Student: The target is an adenine nucleotide alpha hydrolases-like protein from Rhizoclosmatium globosum, and the design is a 72-residue minibinder.

Target: MPEQNAIPTVTATDTEPRRTIAIAIDSSKYSAHAFQFALDNYLKPTDYVALINVQQYQSTVHKARSPPADTATPMEESYDILEKYSKILKAKHYECKEVFIHPNEISVKESVVRAVATLKADALIIGSRGEAASRSALGSVSDYCAHYCQCPVLIARPNEEDSEAGLTAA

Starting binder: GAERAIEAIEKRSKYAGRYLRQALELLKDNSDEEDYEWILDQARGNLKKYVPISEEALKAILEALEEEAEAQ

Co-folded model of the target and the binder:
């Protein structure tokens, strides 16, 4: 009856170098699928997971320049999304952190590439779009990351059954 | 120092404070001047957008982050 939860006593990193795995997260079904794919098929128990969200845009330049005290700001929305996924990882005993990226004056795709490089991530996991990009530049983002990231990039695509059903595994 | 400046921002917005801690960690982990400029520009834009702050206080906060990172 020893407390099995007490210890990764082994300091599990002694035999394998600890990786930093970046996962790009937004509110889309594509990133939810990519997250689940990583969790089921890619992550090792010793990995450190950096959940990256680039501020998504309901409050693009013209519409949301007002700083509303009584509505969620884009920053708050980004952290709420990240918290959803970090809770899942923590429940499965992964070490992780939430990384908010404000795109500022560069594009979302450039922001992701810069964030991955600055984090020194050993790999990036990102969702793809199943069809032409009709919502934000998610397809454009994955394509850009594949061309410009300095680390391996895994683009998780839903299979035809997932896309055909229109269901998301949230 | 940097920790006290971050704590002051956290009292006004915990998310802005969390972002500044992220910025400090990134500064400590990087020595490339282009990455430094990007990290500081991100922090500047974020603080100006989400925290009512004077330019003088903003400059002081960013300088404190940079000084802390260089001390490491």

Where is the site?

Tutor: It spans the target's strand around Phe100 and Ile101, the following loop with His102, and helical patches at Met75 and from Arg114 to Thr118. The binder faces it with its second and third helices and their connecting loop. All structures and outcomes here are computed, not measured.

Student: Does Y15P do anything to binding at all?

Tutor: Yes, it is predicted to weaken it. The binder's Tyr15, in helix 2, lies against target Met75, Glu76 and Tyr79. With proline, no reliable pose emerges, probably because proline disrupts the helix.

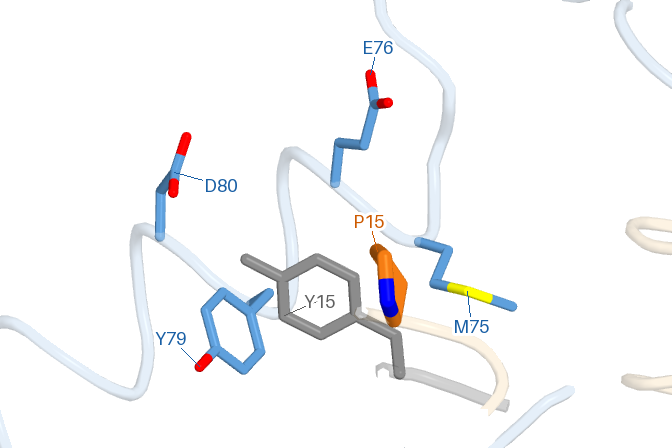
Y15P near target Met75, Glu76 and Tyr79, with the old side chain gray, the new one orange and target residues blue. Here and below, any dashes link polar atoms that lie close in one sampled model; a bond that most other predictions lack is treated as absent in the text.

Student: Does E34F+W38Y make the binder bind better?

Tutor: No, predicted binding is worse. In helix 3, Glu34's backbone hydrogen-bonds to target Arg114, while Trp38 covers Arg114, Ala115 and Thr118. The variant cannot be placed with confidence, and neither substitution can be blamed alone.

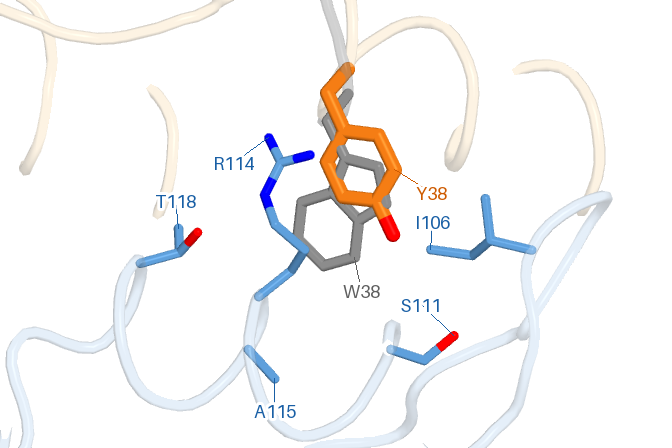
W38Y, overlaid on the earlier design's pose, near target Arg114, Ala115 and Thr118.

Student: Is complex formation favoured or disfavoured by D35S?

Tutor: Favoured, in the prediction, making this the current lead. Asp35 in helix 3 gives up a salt bridge to target Arg114, and serine only grazes Thr118. However, binder Tyr19 gains a hydrogen bond to the target's His102 backbone. A small, neutral residue may let the helices settle better.

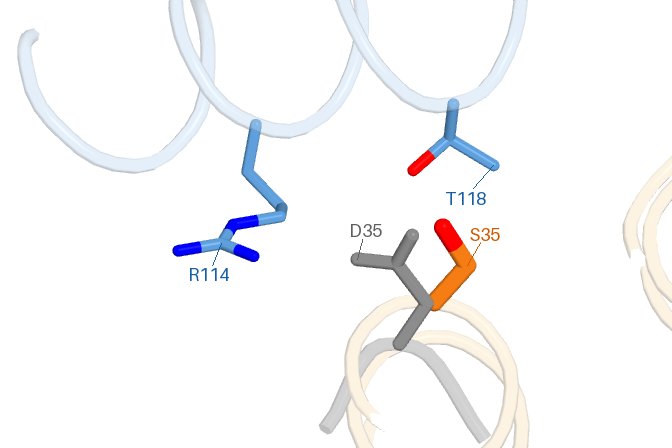
D35S beside target Arg114 and Thr118.

Student: Is binding enhanced by W38F+N46A?

Tutor: Yes, predicted binding is enhanced, and both substitutions join the current lead. Phe38 keeps tryptophan's contacts with target Ile101, Arg114 and Ala115, but leaves Thr118. Further along helix 3, Ala46 brushes His102, where asparagine also brushed Met75. Binder Tyr19 gains Met75 and loses a hydrogen bond to Phe100's backbone. A better-fitting ring or alanine's helix preference could be responsible.

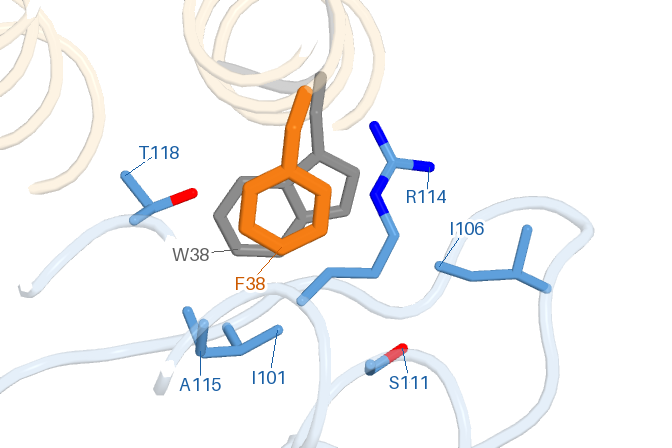
W38F among target Ile101, Arg114, Ala115 and Thr118.

Student: What is the net effect of E37H?

Tutor: A predicted net loss. Neither residue at this helix 3 position holds a lasting contact with the target, and the binder even adds packing elsewhere, so the contacts don't explain it.

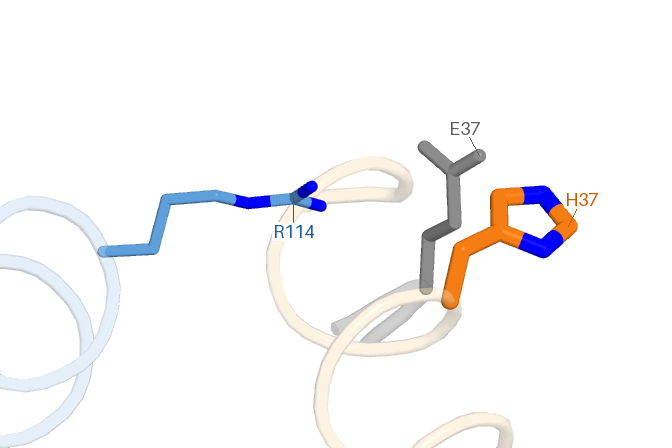
E37H near target Arg114.

Student: Should F38I be avoided?

Tutor: Yes, predicted binding drops sharply. Isoleucine keeps target Arg114 but loses Ile101 and Ala115. The binder shifts, and its Tyr19 loses Ile101 and the His102 hydrogen bond. A short, branched side chain apparently cannot replace the flat ring on this patch.

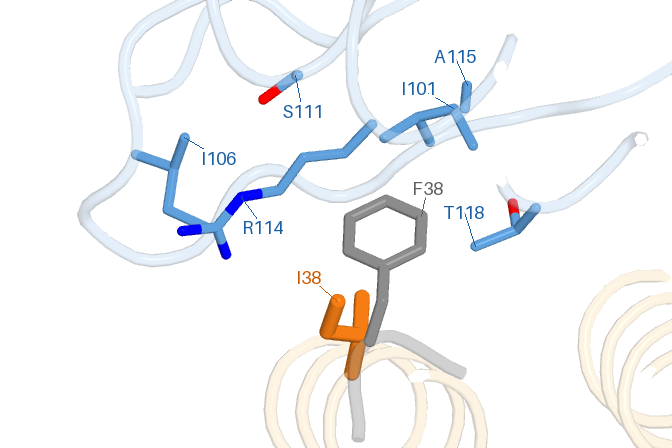
F38I with target Ile101, Arg114 and Ala115.

Student: Does K14D+Y15F affect binding at all?

Tutor: Not really, it's predicted to be neutral. In helix 2, Asp14 loses lysine's light touch on target Tyr79. Phe15 still rests on Met75 and Tyr79, but gives up Glu76, including tyrosine's hydrogen bond. That hydroxyl seems dispensable.

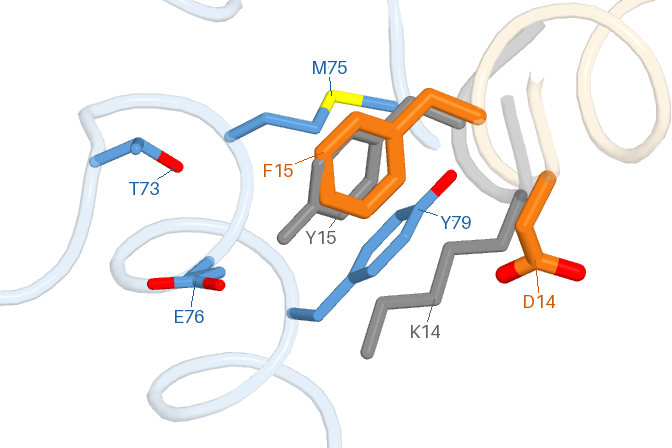
K14D+Y15F near target Met75, Glu76 and Tyr79.

Student: Does N30V+S35M improve binding?

Tutor: No, predicted binding is far worse. Valine in the binder's loop loses Asn30's hydrogen bond to the target's Thr118 backbone. Met35 reaches Ala117 and Thr118, but binder Tyr19 loses Ile101 and its His102 bond. The missing amide, the added bulk or both could be at fault.

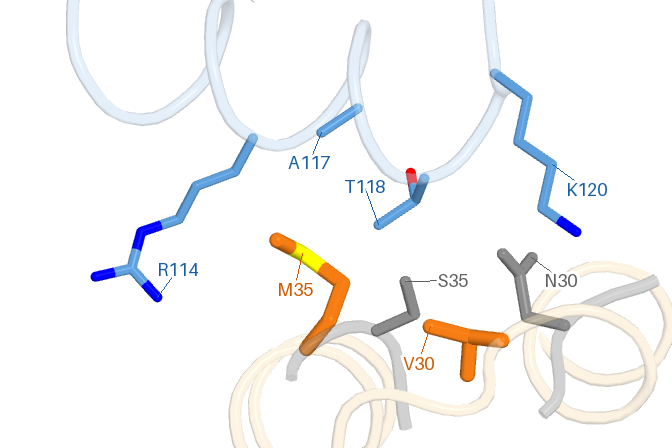
N30V+S35M near target Ala117, Thr118 and Lys120.

Student: Does K14G favour or disfavour the complex?

Tutor: Neither, by prediction. Lys14 only skims target Tyr79, and glycine makes no stable contact, which suggests this position contributes little.

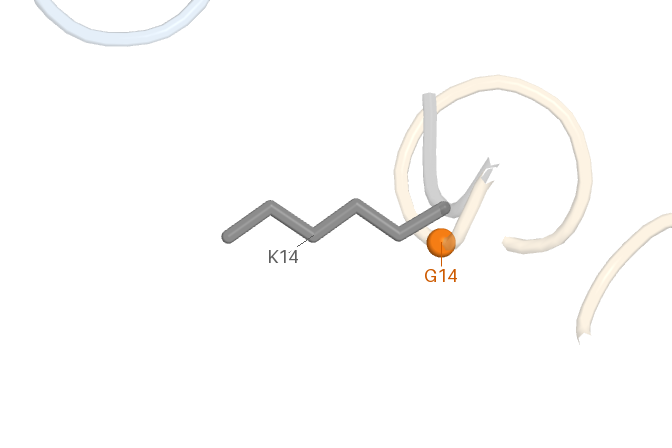
K14G, with no target residue close enough to draw.

Student: Is binding enhanced by R18K?

Tutor: No, it is predicted to be essentially unaltered. In helix 2, lysine keeps arginine's packing on target Tyr79 and salt bridge to Glu98, adds a bridge to Glu83, and loses Phe100. Binder Tyr19 also loses Ile101 and His102, so gains and losses may cancel.

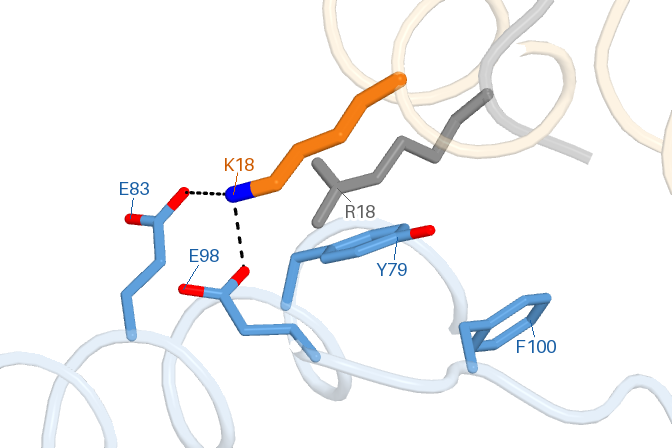
R18K among target Tyr79, Glu83, Glu98 and Phe100.

Student: What is the net effect of N30T?

Tutor: A net loss in computed binding. Threonine only brushes target Thr118 and Lys120, without asparagine's hydrogen bond to the Thr118 backbone, and binder Tyr19 loses Ile101 and its His102 bond. Threonine branches near the backbone, as valine does, which may suit this loop poorly.

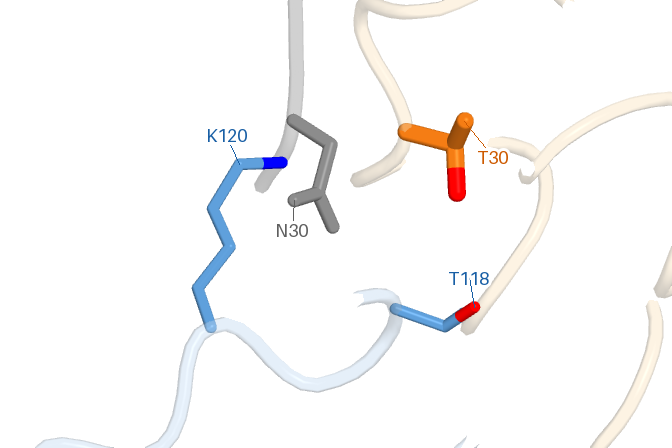
N30T beside target Thr118 and Lys120.

Student: Should R18V be avoided?

Tutor: No, it boosts predicted binding and enters the current lead. Valine gives up target Tyr79 and the Glu98 salt bridge, but keeps Phe100 and adds Met75. Binder Asp32 also gains a salt bridge to Lys120. Compact nonpolar packing seems worth more here than an exposed charge pair.

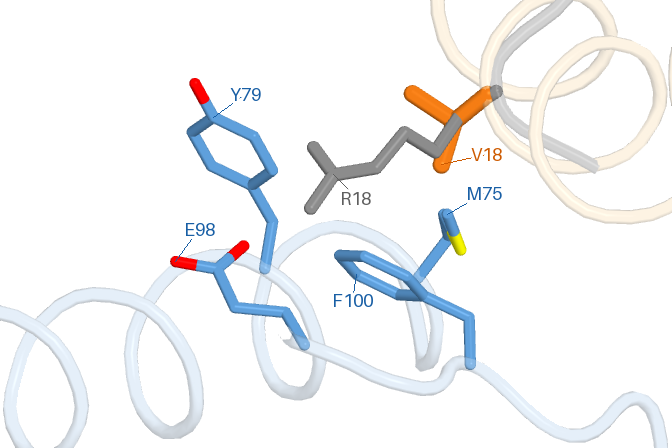
R18V among target Met75, Tyr79, Glu98 and Phe100.

Student: Does N30K do anything to binding?

Tutor: Not really, the prediction is neutral. Asn30 hydrogen-bonds to target Thr118 and Lys120, whereas lysine bonds only to Lys120, through its own backbone. Binder Ser35 now hydrogen-bonds to Thr118, perhaps compensating. Asparagine is evidently replaceable, here by another unbranched polar residue.

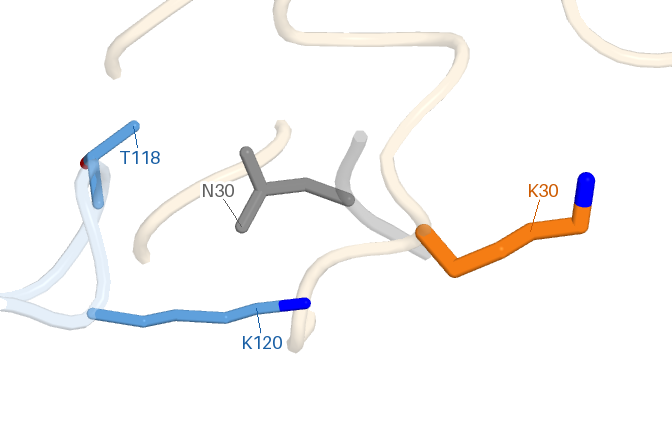
N30K beside target Thr118 and Lys120.

Student: Does S35A+D41I make it bind better?

Tutor: No, predicted binding stays about the same. Ala35 grazes target Thr118 much as serine does. In helix 3, Ile41 trades aspartate's backbone hydrogen bond with target Asn104 for packing on Asn104 and Ile106, with no overall benefit to the pair.

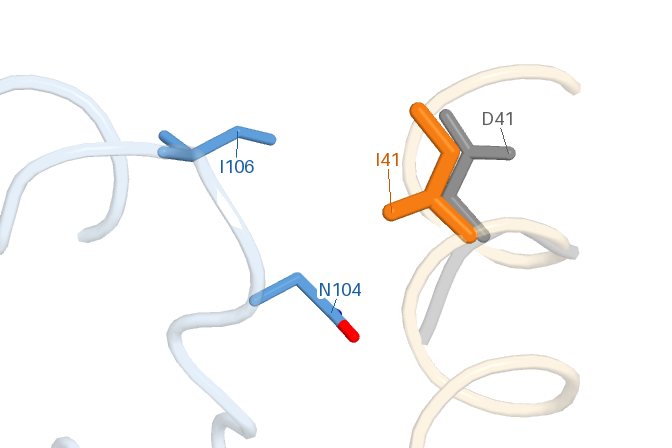
D41I beside target Asn104 and Ile106.

Student: Is complex formation favoured by F38W+Q42S?

Tutor: It is disfavoured in the model. Trp38 adds target Thr118 to phenylalanine's contacts. In helix 3, Ser42 keeps glutamine's hydrogen bond to the His102 backbone but loses its packing on Ile101 and His102. Either substitution could account for the loss.

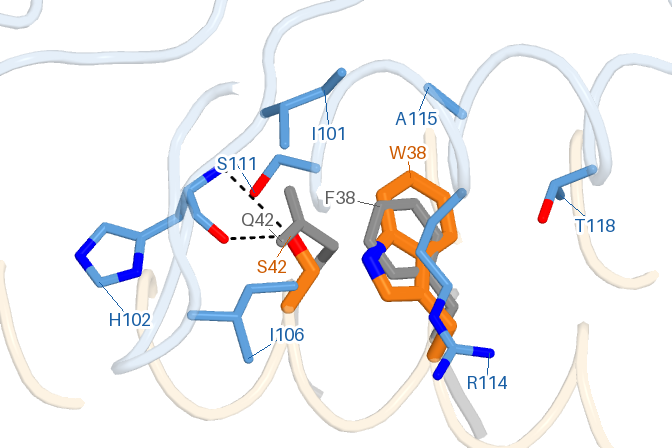
F38W+Q42S near target Ile101, His102, Arg114 and Thr118.

Student: Is binding enhanced by D41A?

Tutor: No, predicted binding is essentially unchanged. The hydrogen bond to target Asn104 comes from the binder's backbone, so alanine keeps it. The acidic side chain appears unnecessary.

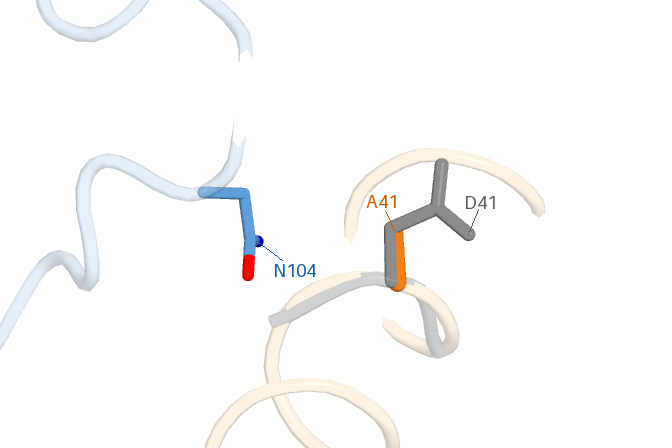
D41A beside target Asn104.

Student: What is the net effect of Y19R?

Tutor: A large predicted loss. From helix 2, Tyr19 nestles against target Met75, Phe100, Ile101 and His102, and hydrogen-bonds to the His102 backbone. Arginine retains only Phe100, and binder Val18 and Gln22 lose packing too. A flexible, charged chain seems a poor match for this largely nonpolar surface.

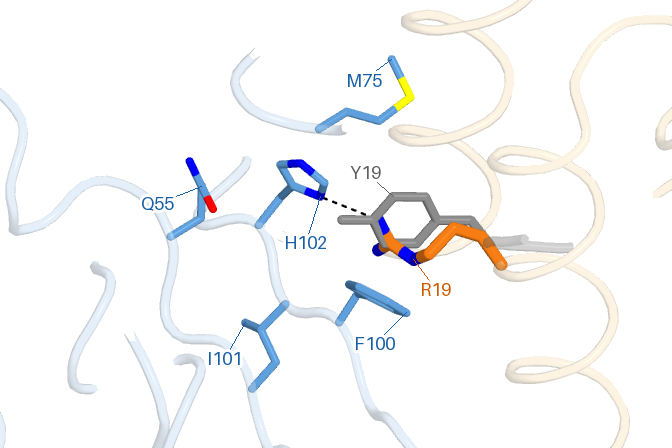
Y19R among target Met75, Phe100, Ile101 and His102.

Student: Should F38W alone be avoided?

Tutor: Yes, predicted binding drops. Tryptophan again adds target Thr118, but binder Gln42 loses Ile101, and Asn30 and Asp32 lose their links to Lys120. The larger ring may push its neighbours out of place. Since it causes a loss alone, the cost of Q42S remains unknown.

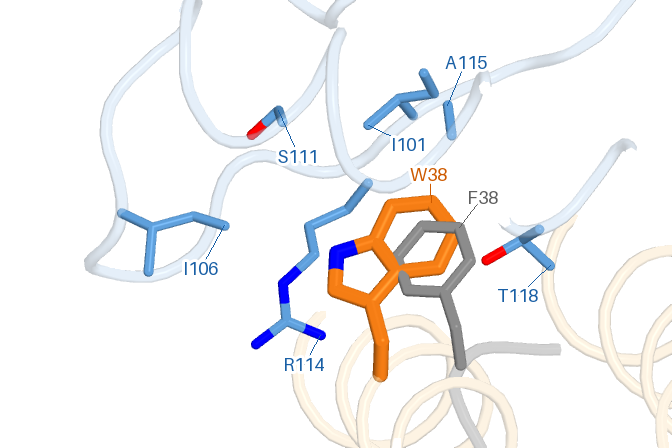
F38W among target Ile101, Arg114, Ala115 and Thr118.

Student: Which design comes out best overall?

Tutor: The one carrying R18V+D35S+W38F+N46A. It is predicted to bind far better than the start, with a confidently modelled interface.

Its sequence is: GAERAIEAIEKRSKYAGVYLRQALELLKDNSDEESYEFILDQARGALKKYVPISEEALKAILEALEEEAEAQ

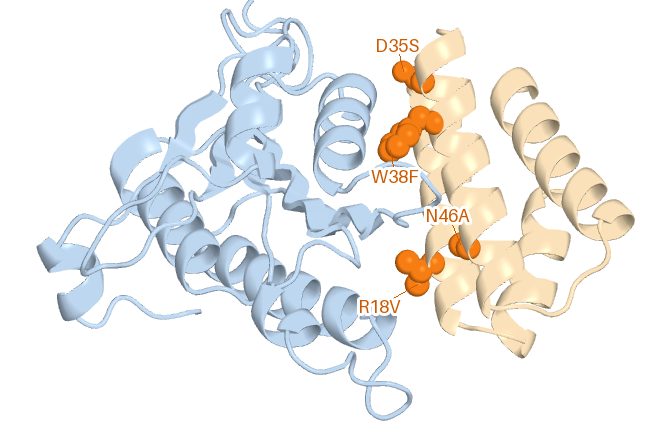
The final complex, with the target pale blue, the binder pale orange and side chains that differ from the start as orange spheres.

Student: So what does this target want from a binder?

Tutor: The predictions favour well-fitted nonpolar packing around the target's Met75, Phe100 and Ile101. On the binder, that means tyrosine at 19, compact valine at 18, and phenylalanine at 38, which also covers target Arg114 and Ala115. Position 15 accepts either tyrosine or phenylalanine against Met75.

Around these, binder Gln22 and Gln42 hydrogen-bond to the target's backbone at Phe100 and His102, though neither is tested alone. Position 30 favours asparagine or lysine near target Thr118 and Lys120, and 35 a small, neutral residue. Positions 14 and 41 are tolerant.

The predictions argue against proline at 15, arginine at 19, threonine at 30, histidine at 37, isoleucine or tryptophan at 38, and the pairs E34F+W38Y and N30V+S35M. They also caution against chasing salt bridges, since the substitutions at 18 and 35 each give one up and improve predicted binding.